Mutating a minibinder against bacterial dihydroorotate dehydrogenase

A tyrosine in a surface loop marks this site on the target, a bacterial dihydroorotate dehydrogenase. Its ring lies near a glutamate on a strand, and the site runs on across loops rich in alanine and glycine to short helices. The binder was a helical minibinder of 90 residues. Nothing was measured: every structure and outcome here came from computational prediction.

Target sequence: MTDERTKMNATIYKIVPALLWQEARRAGQFAGAPIDLADGFIHFSTHDQVAETAARHFEGQTDLLLVAVDADALGDKLVYEPSRGGALFPHLYAPLTLDAVRWEKPLPLGADGKHIFPELAP

Starting binder: NNNNYSPGGMTHAEKLILKLKNSLAFARIYVPAAIGLIEIVEEQFEKLKEEYEREKGKFSEEDRKKVEEELEKLRKKVEEARREVDAAAQ

Structure prediction before any mutation:
Amino acid sequence: MTDERTKMNATIYKIVPALLWQEARRAGQFAGAPIDLADGFIHFSTHDQVAETAARHFEGQTDLLLVAVDADALGDKLVYEPSRGGALFPHLYAPLTLDAVRWEKPLPLGADGKHIFPELAP
Amino acid sequence: NNNNYSPGGMTHAEKLILKLKNSLAFARIYVPAAIGLIEIVEEQFEKLKEEYEREKGKFSEEDRKKVEEELEKLRKKVEEARREVDAAAQ
């Protein structure tokens, strides 16, 4: 068996309104956005999922941040589960502690109505 | 894969407990900021309470006690938070 079965994305991504993230920074942890509360866990996207996440759920929205998170820092409360379309998405069954955050960057809306992403790690 | 996860995986009761704890953390962080999220937290509490009432027959007595403890913690926080929001609106 190869190491492919342990191959989880080293970085996962959250799109979040900047105002909500400001409160998370003040509090020292991110407890999720309203959709995460409703579902009972924090939704993340992998590098190859996040553009579709933006298009499906954040179309036209401004004042967003892209937050890159060290998946290995999250432990066993991070699980990949089937979600829309049957694909596996990273779900965190805990608040996100800020020491797991690798970076936070603006996620601006481009002239074509699509968000402009920085370089993303796999 | 039908959640036949290893012995370290989460049972249905454990997931419910974690959802309740996450809801409590959410309420503690965002209600003081007064950013309009109290109704969402109130709705989530009722939803998780209803889920428990539907599913409690499937839980062990020990798990029911743990879920009920977390439900009570969340209920108290939601009630307290509503009073604070209402007082600030005066």
């Amino acid at each position: 068996m190869t190491d492919e079965r342990t191959k989880m994305n080293a970085t996962i991504y959250k799109i979040v309104p900047a105002l909500l993230w400001q409160e998370a920074r003040r509090a020292g942890q991110f407890a999720g956005a309203p959709i995460d509360l409703a579902d009972g866990f924090i939704h993340f996207s992998t590098h190859d999922q996040v553009a579709e996440t933006a298009a499906r759920h954040f179309e036209g929205q401004t004042d967003l941040l892209l937050v890159a998170v060290d998946a290995d820092a999250l432990g066993d409360k991070l699980v990949y589960e089937p979600s829309r379309g049957g694909a596996l998405f990273p779900h965190l069954y805990a608040p996100l502690t800020l020491d797991a955050v690798r970076w936070e960057k603006p996620l601006p809306l481009g002239a074509d109505g699509k968000h402009i992403f920085p370089e993303l790690a796999p | 894969n039908n959640n036949n996860y290893s012995p370290g995986g989460m049972t249905h009761a454990e997931k419910l407990i974690l959802k309740l704890k996450n809801s409590l953390a959410f309420a503690r962080i965002y209600v003081p900021a007064a950013i309009g999220l109290i109704e969402i937290v109130e709705e989530q509490f009722e939803k998780l309470k209803e889920e428990y009432e539907r599913e409690k027959g499937k839980f062990s007595e020990e798990d029911r006690k743990k879920v009920e403890e977390e439900l009570e913690k969340l209920r108290k926080k939601v009630e307290e938070a509503r009073r604070e929001v209402d007082a600030a609106a005066q």

The binder's first helix ran along the site, with Lys15 near the target's Glu81 and Tyr93, Asn22 beside its Gly40, and Phe26 over its loop at Ala31 to Ala33. The second helix faced the target's Pro34, Leu37 and Ala38. Each candidate was made from, and compared with, the best design so far, called the baseline. All mutations were in the binder.

The thing to know about Phe26→Ser/Lys47→Arg is that it weakened the predicted interaction. Phe26 had covered the target's Ala31, Gly32, Ala33 and Leu37, while Lys47 had hydrogen-bonded to the target's Ala38 backbone. The candidate could not be placed reliably. Serine offers little to a nonpolar patch, though either mutation could have been responsible.

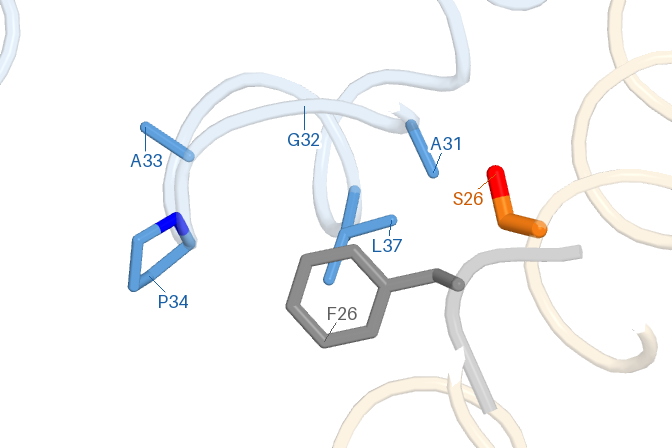
Phe26→Ser near the target's Ala31 to Pro34 and Leu37, with the old side chain gray, the new one orange and target residues blue. Only one of the repeated predictions is pictured each time, with dashes for its possible hydrogen bonds; the text counts only contacts that most of the models share.

My read on Lys19→Ala/Phe26→Tyr was a probable loss in predicted affinity. Lys19 had rested against the target's Gly40, and the candidate's position was uncertain. Tyrosine kept the ring at 26 but added a hydroxyl, which may have lacked a partner; shortening Lys19 could also have mattered.

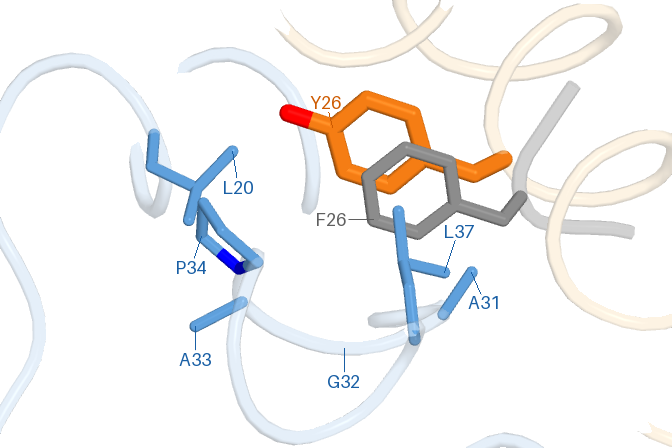
Phe26→Tyr with the target's Leu20, Ala31 to Pro34 and Leu37.

Honestly, the Met10→Trp/Ile40→Tyr mutant looked like a step backward in the prediction. Met10 had touched the target's Tyr93, and Ile40 its Pro34 and Leu37. No dependable binding arrangement emerged, perhaps because one of the larger rings crowded the interface.

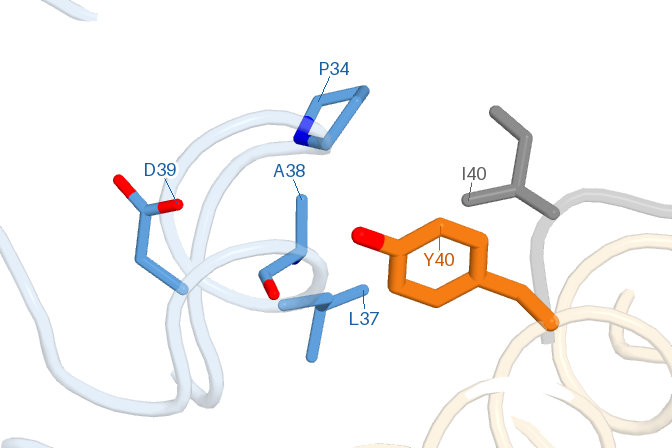
Ile40→Tyr beside the target's Pro34, Leu37, Ala38 and Asp39.

The main point about Leu18→Phe/Gln44→Glu was that it weakened modelled binding. Leu18 had lain against the target's Lys77 and Tyr93, and Gln44 had hydrogen-bonded to the target's Leu37 backbone. Glutamate cannot donate a hydrogen bond as glutamine does, and phenylalanine needs more room, but without a trustworthy complex neither explanation could be checked.

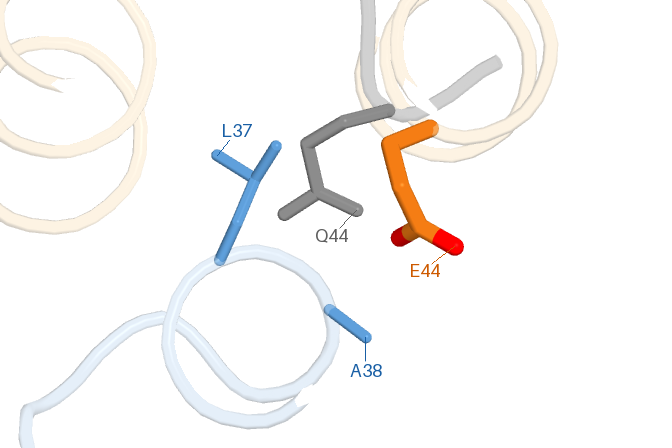
Gln44→Glu beside the target's Leu37 and Ala38.

I read Phe26→Leu/Lys47→Arg as a likely loss in computed affinity. Again the binder's placement was unresolved. Leucine is nonpolar but lacks the flat face that Phe26 had laid on the target's loop. Since both this candidate and the serine one carried Arg47, position 26 could not be blamed alone.

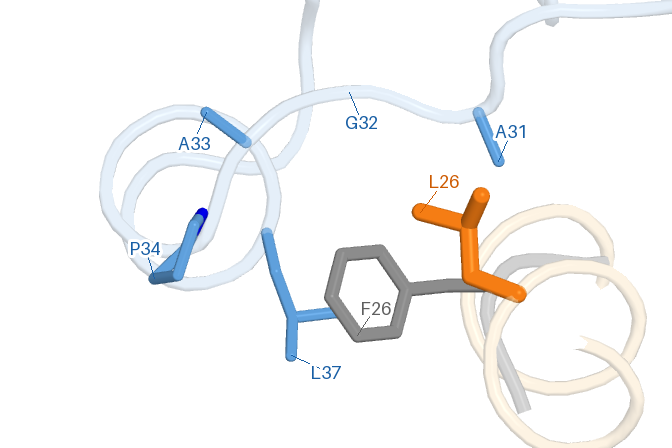
Phe26→Leu laid onto the earlier design's pose, near the target's Ala31 to Pro34 and Leu37.

Frankly, Gln44→Arg/Lys73→Glu looked like a setback for predicted binding. Lys73, on the third helix, had made no lasting target contact, whereas Gln44 had met the target's Leu37 and Ala38. The complex was poorly defined; a long, charged arginine may have suited that spot badly.

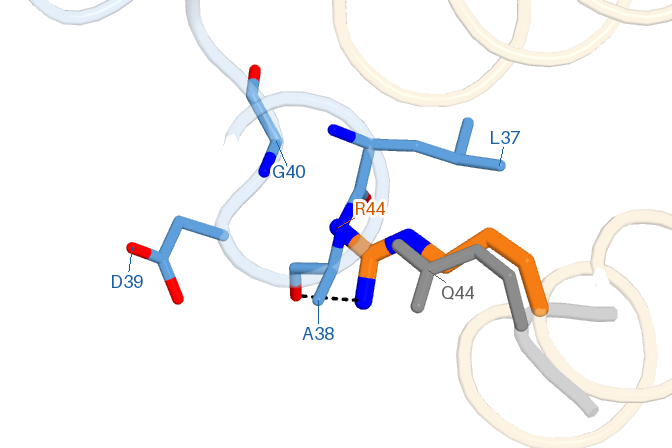
Gln44→Arg near the target's Leu37 to Gly40.

What mattered about Gln44→Ala was that it left the predicted interaction about the same. Alanine still touched the target's Leu37 but gave up the hydrogen bond and the contact with Ala38. Elsewhere, the binder's Asn22 lost its bond to Gly40, while its Tyr30 gained one to the target's Leu20 backbone and its Ile29 reached Glu23. Glutamine thus seemed dispensable, but the starting design remained the baseline.

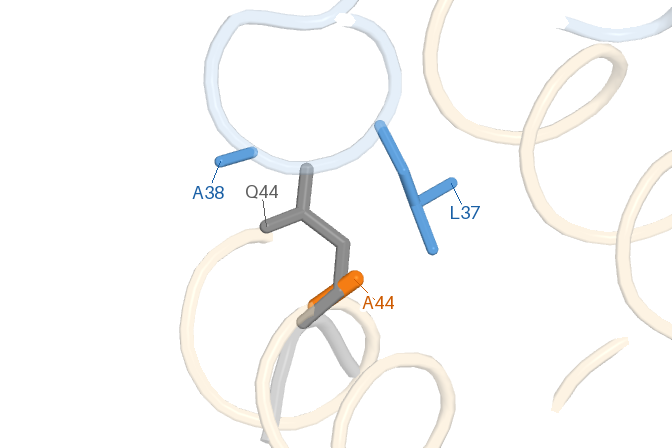
Gln44→Ala next to the target's Leu37 and Ala38.

My take on Asn3→Tyr/Ile40→Pro was a large gain in predicted affinity. Position 3 had no persistent target contact in either form. Pro40 only grazed the target's Leu37, where isoleucine had met both Pro34 and Leu37. Meanwhile, the binder's Tyr30 bonded to the Leu20 backbone, and its Ile29 and Ile35 reached the target's Glu23 and Leu19. Proline may have reshaped the second helix, but some of these contacts had also appeared with Ala44, so they did not fully explain the gain. This became the baseline.

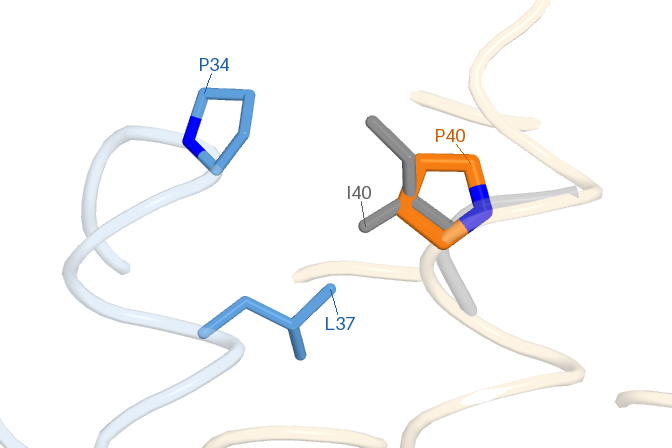
Ile40→Pro facing the target's Pro34 and Leu37.

Honestly, the Lys15→Glu mutant looked like a long step backward in the model. The salt bridge to the target's Glu81 vanished, contact with Tyr93 dwindled, and the binder's Met10 left the target's Val79. This single mutation put like charges near each other, and suggested that a positive charge belonged here.

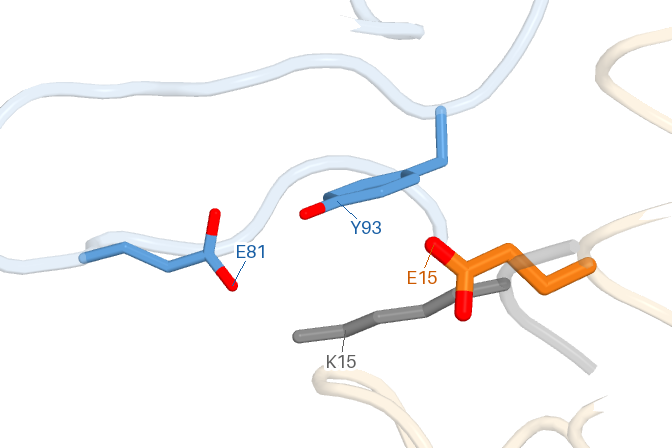
Lys15→Glu with the target's Glu81 and Tyr93.

The thing to know about Ser23→Asn/Phe26→Met is that it sharply weakened the predicted interaction. Ser23 had only brushed the target's Leu37, while Phe26 now spanned Ala31 to Pro34 as well as Leu37. The candidate had no credible docking position. Flexible methionine was probably a poor substitute for a rigid ring, although Asn23 may have contributed.

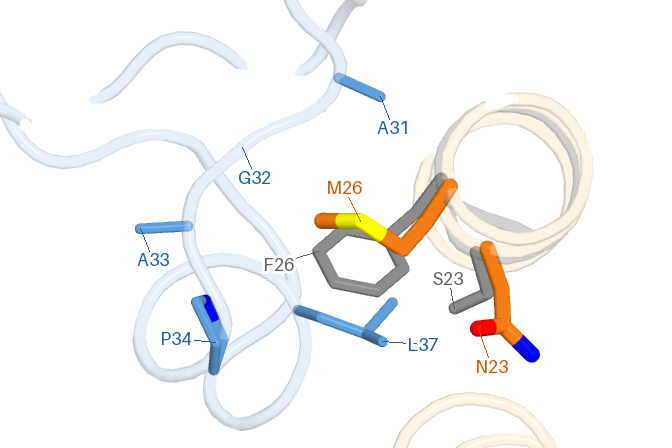
Phe26→Met and Ser23→Asn near the target's Ala31 to Pro34 and Leu37.

Here was my read on Asn22→Leu: probably a gain in modelled affinity. Asparagine had hydrogen-bonded to the target's Gly40 backbone and touched Ala94. Leucine gave up that bond and nestled among Ala31, Phe41, Ile42, Ala94 and Pro95. Filling this nonpolar hollow apparently outweighed the polar bond, and the candidate became the baseline.

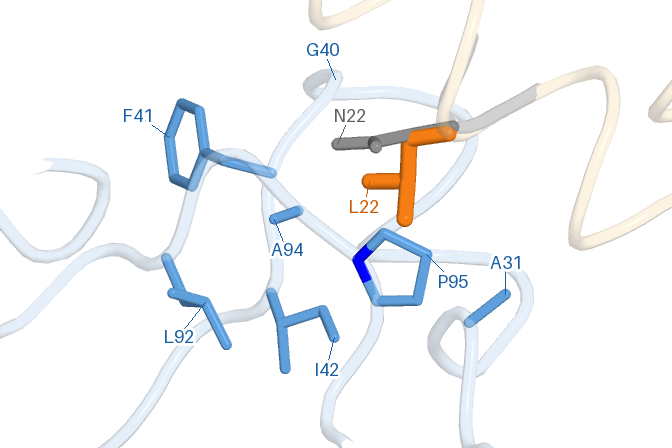
Asn22→Leu among the target's Ala31, Phe41, Ile42, Ala94 and Pro95.

On balance, Leu18→Gly/Ile35→Leu looked like an improvement in predicted binding. Glycine lost leucine's contact with the target's Lys77 and scarcely met Tyr93, while position 35 lost its faint touch on the target's Leu20. However, the binder's Met10 reached Lys77, Lys19 reached Tyr93 and Ala25 reached Pro95, though Leu22 left Ala94. Removing bulk may have let the first helix settle closer. Both mutations entered the baseline, with neither tested alone.

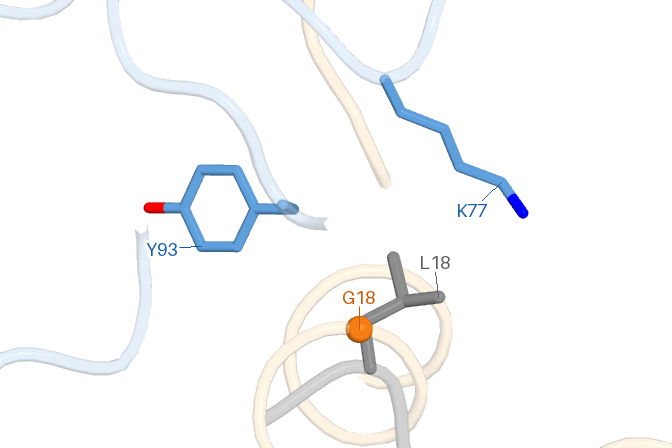
Leu18→Gly opposite the target's Lys77 and Tyr93.

The point about Leu22→Glu/Lys47→Pro was that it greatly weakened computed binding. The binder could no longer be placed with assurance. Glutamate brought charge to the hollow by the target's Phe41 and Ile42, while proline removed the side chain that had bonded to Ala38 and could have distorted the second helix. Either might have sufficed.

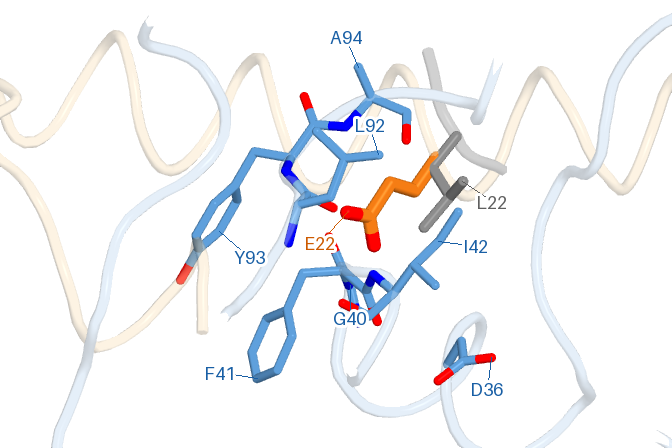
Leu22→Glu laid onto the earlier design's pose, near the target's Gly40 to Ile42 and Leu92 to Ala94.

I took Tyr30→Ile/Val41→Ser to be a large loss in predicted affinity. Tyr30 had lain against the target's Leu20 and Glu23 and bonded to the Leu20 backbone; Val41 had just skimmed the target's Leu37. No reliable complex formed in the model. Losing the ring and hydroxyl seemed the likelier cause, though serine might have loosened the binder's own packing.

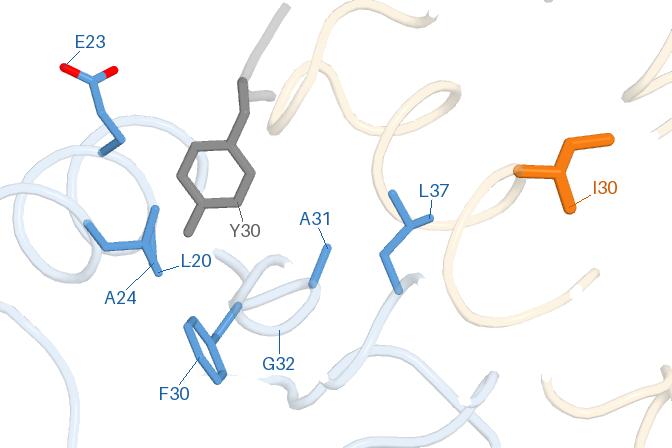
Tyr30→Ile laid onto the earlier design's pose, near the target's Leu20, Glu23 and Ala24.

Honestly, the Leu22→Ile/Lys76→Glu mutant looked like a step forward in the prediction. Isoleucine kept the target's Phe41 and Pro95 and traded Ala31, Gly40 and Ile42 for Tyr93 and Ala94, while the binder's Lys19 left Tyr93. Position 76, on the third helix, made no regular target contact before or after. Isoleucine's branching may have fitted the hollow better, although an indirect effect of Glu76 remained possible. This became the baseline.

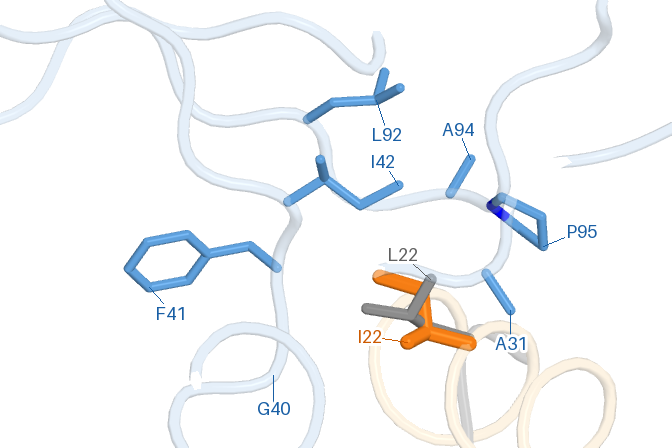
Leu22→Ile amid the target's Phe41, Ile42, Ala94 and Pro95.

The thing to note about Leu37→Met/Gln44→Glu was that it weakened the modelled interaction. The binder's Met37 met the target's Pro34 more fully than leucine had, but Glu44 lost the bond to the target's Leu37 backbone and the contact with Ala38. The binder's Tyr30 switched its bond from Leu20 to Gly32. As alanine had been tolerated at 44, charge seemed a likelier problem than the missing bond.

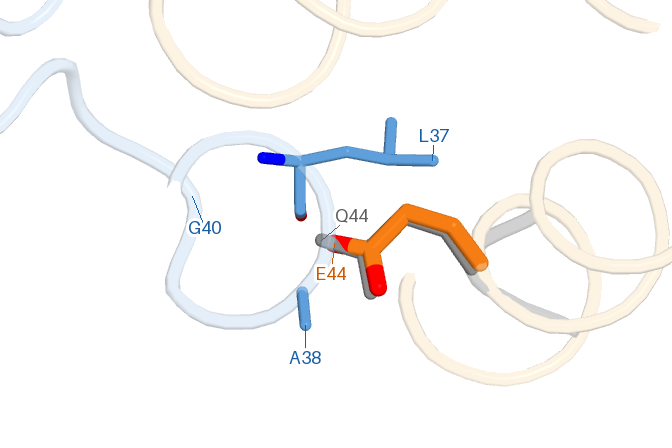
Gln44→Glu near the target's Leu37, Ala38 and Gly40.

My read on Met10→Asp/Lys15→Leu was a steep drop in expected affinity. Aspartate abandoned methionine's contacts with the target's Lys77, Val79 and Tyr93. Leu15 still touched Tyr93 but could not pair with Glu81. New contacts from the binder's Lys19 and Leu35 evidently did not compensate. This agreed with a need for positive charge at 15, without separating the two losses.

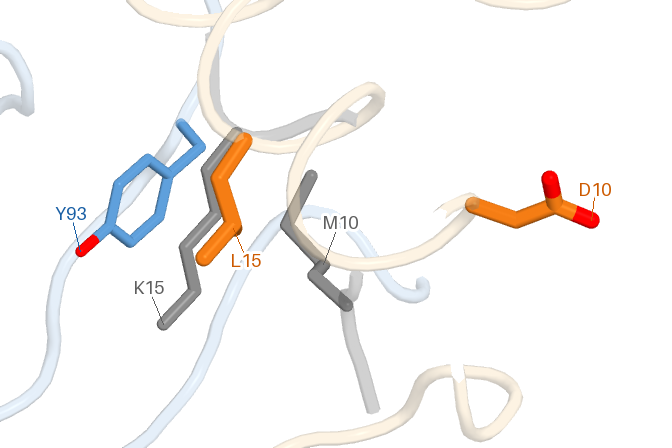
Met10→Asp and Lys15→Leu by the target's Tyr93, with the old binder laid onto the new pose.

Frankly, Gly18→Leu/Ile22→Asn looked like a major step backward in predicted binding. Both starting residues regained their old contacts, Leu18 with the target's Lys77 and Tyr93, and Asn22 with Gly40 and Ala94. But position 22 lost Phe41, Tyr93 and Pro95; the binder's Met10 left Lys77, its Ala25 left Pro95, and its Tyr30 lost the Leu20 bond. That supported pairing a small residue at 18 with a nonpolar one at 22.

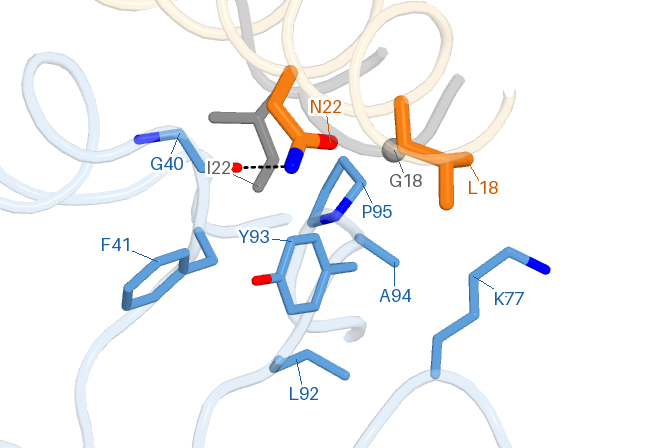
Ile22→Asn and Gly18→Leu with the target's Gly40, Phe41, Lys77 and Tyr93 to Pro95.

What stood out about Ile22→Val/Phe26→Leu was that it greatly weakened the predicted interaction. Valine retained only the target's Ala94, and leucine only its Ala31 and Leu37. The binder's Tyr30 also lost its Leu20 bond, and Gln44 its Ala38 contact. Both side chains stayed nonpolar, so the likely problem was too little bulk to fill their sites.

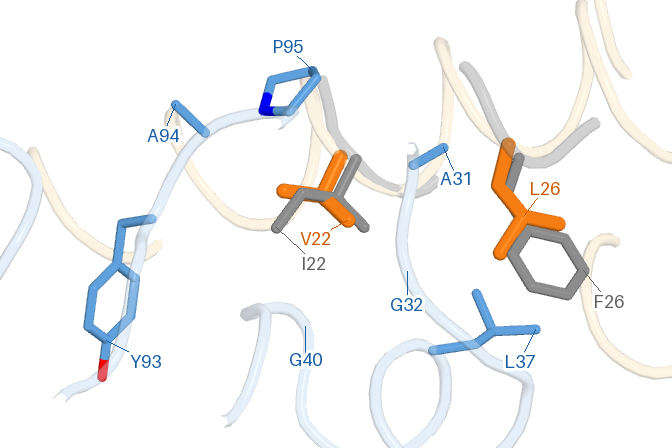
Ile22→Val and Phe26→Leu near the target's Ala31, Gly32, Leu37 and Tyr93 to Pro95.

The best design overall was the Leu22→Ile/Lys76→Glu candidate, which differed from the start by Asn3→Tyr/Leu18→Gly/Asn22→Ile/Ile35→Leu/Ile40→Pro/Lys76→Glu. Its predicted binding was far better, and its interface was modelled with confidence.

Final binder: NNYNYSPGGMTHAEKLIGKLKISLAFARIYVPAALGLIEPVEEQFEKLKEEYEREKGKFSEEDRKKVEEELEKLREKVEEARREVDAAAQ

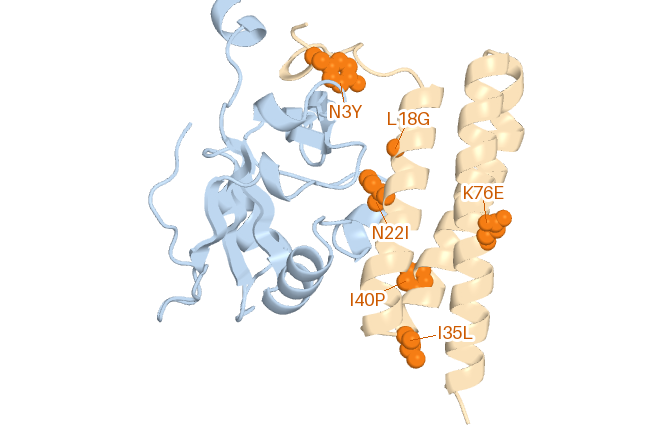
The final complex, with the target pale blue, the binder pale orange and side chains that differ from the start as orange spheres.

The predictions favored a binder whose first helix carried the interface. The clearest preferences, each backed by a single mutation, were lysine at 15, opposite the target's Glu81 and Tyr93, and a nonpolar side chain at 22, by the target's Phe41 and Pro95. Leucine or isoleucine suited that hollow. Paired mutations also pointed to keeping Phe26 over the target's Ala31 to Pro34 loop, Tyr30 against its Leu20 and Glu23, and Met10 by its Lys77, Val79 and Tyr93. Every candidate that replaced Phe26 fared worse.

Less certainly, the predictions favored glycine at 18 and proline at 40, both of which reduced direct contact, and a neutral residue at 44, with Lys47 kept near the target's Ala38 backbone. They argued against negative charge at 15, polar or undersized side chains at 22, charge at 44, and added bulk at 18 or 40.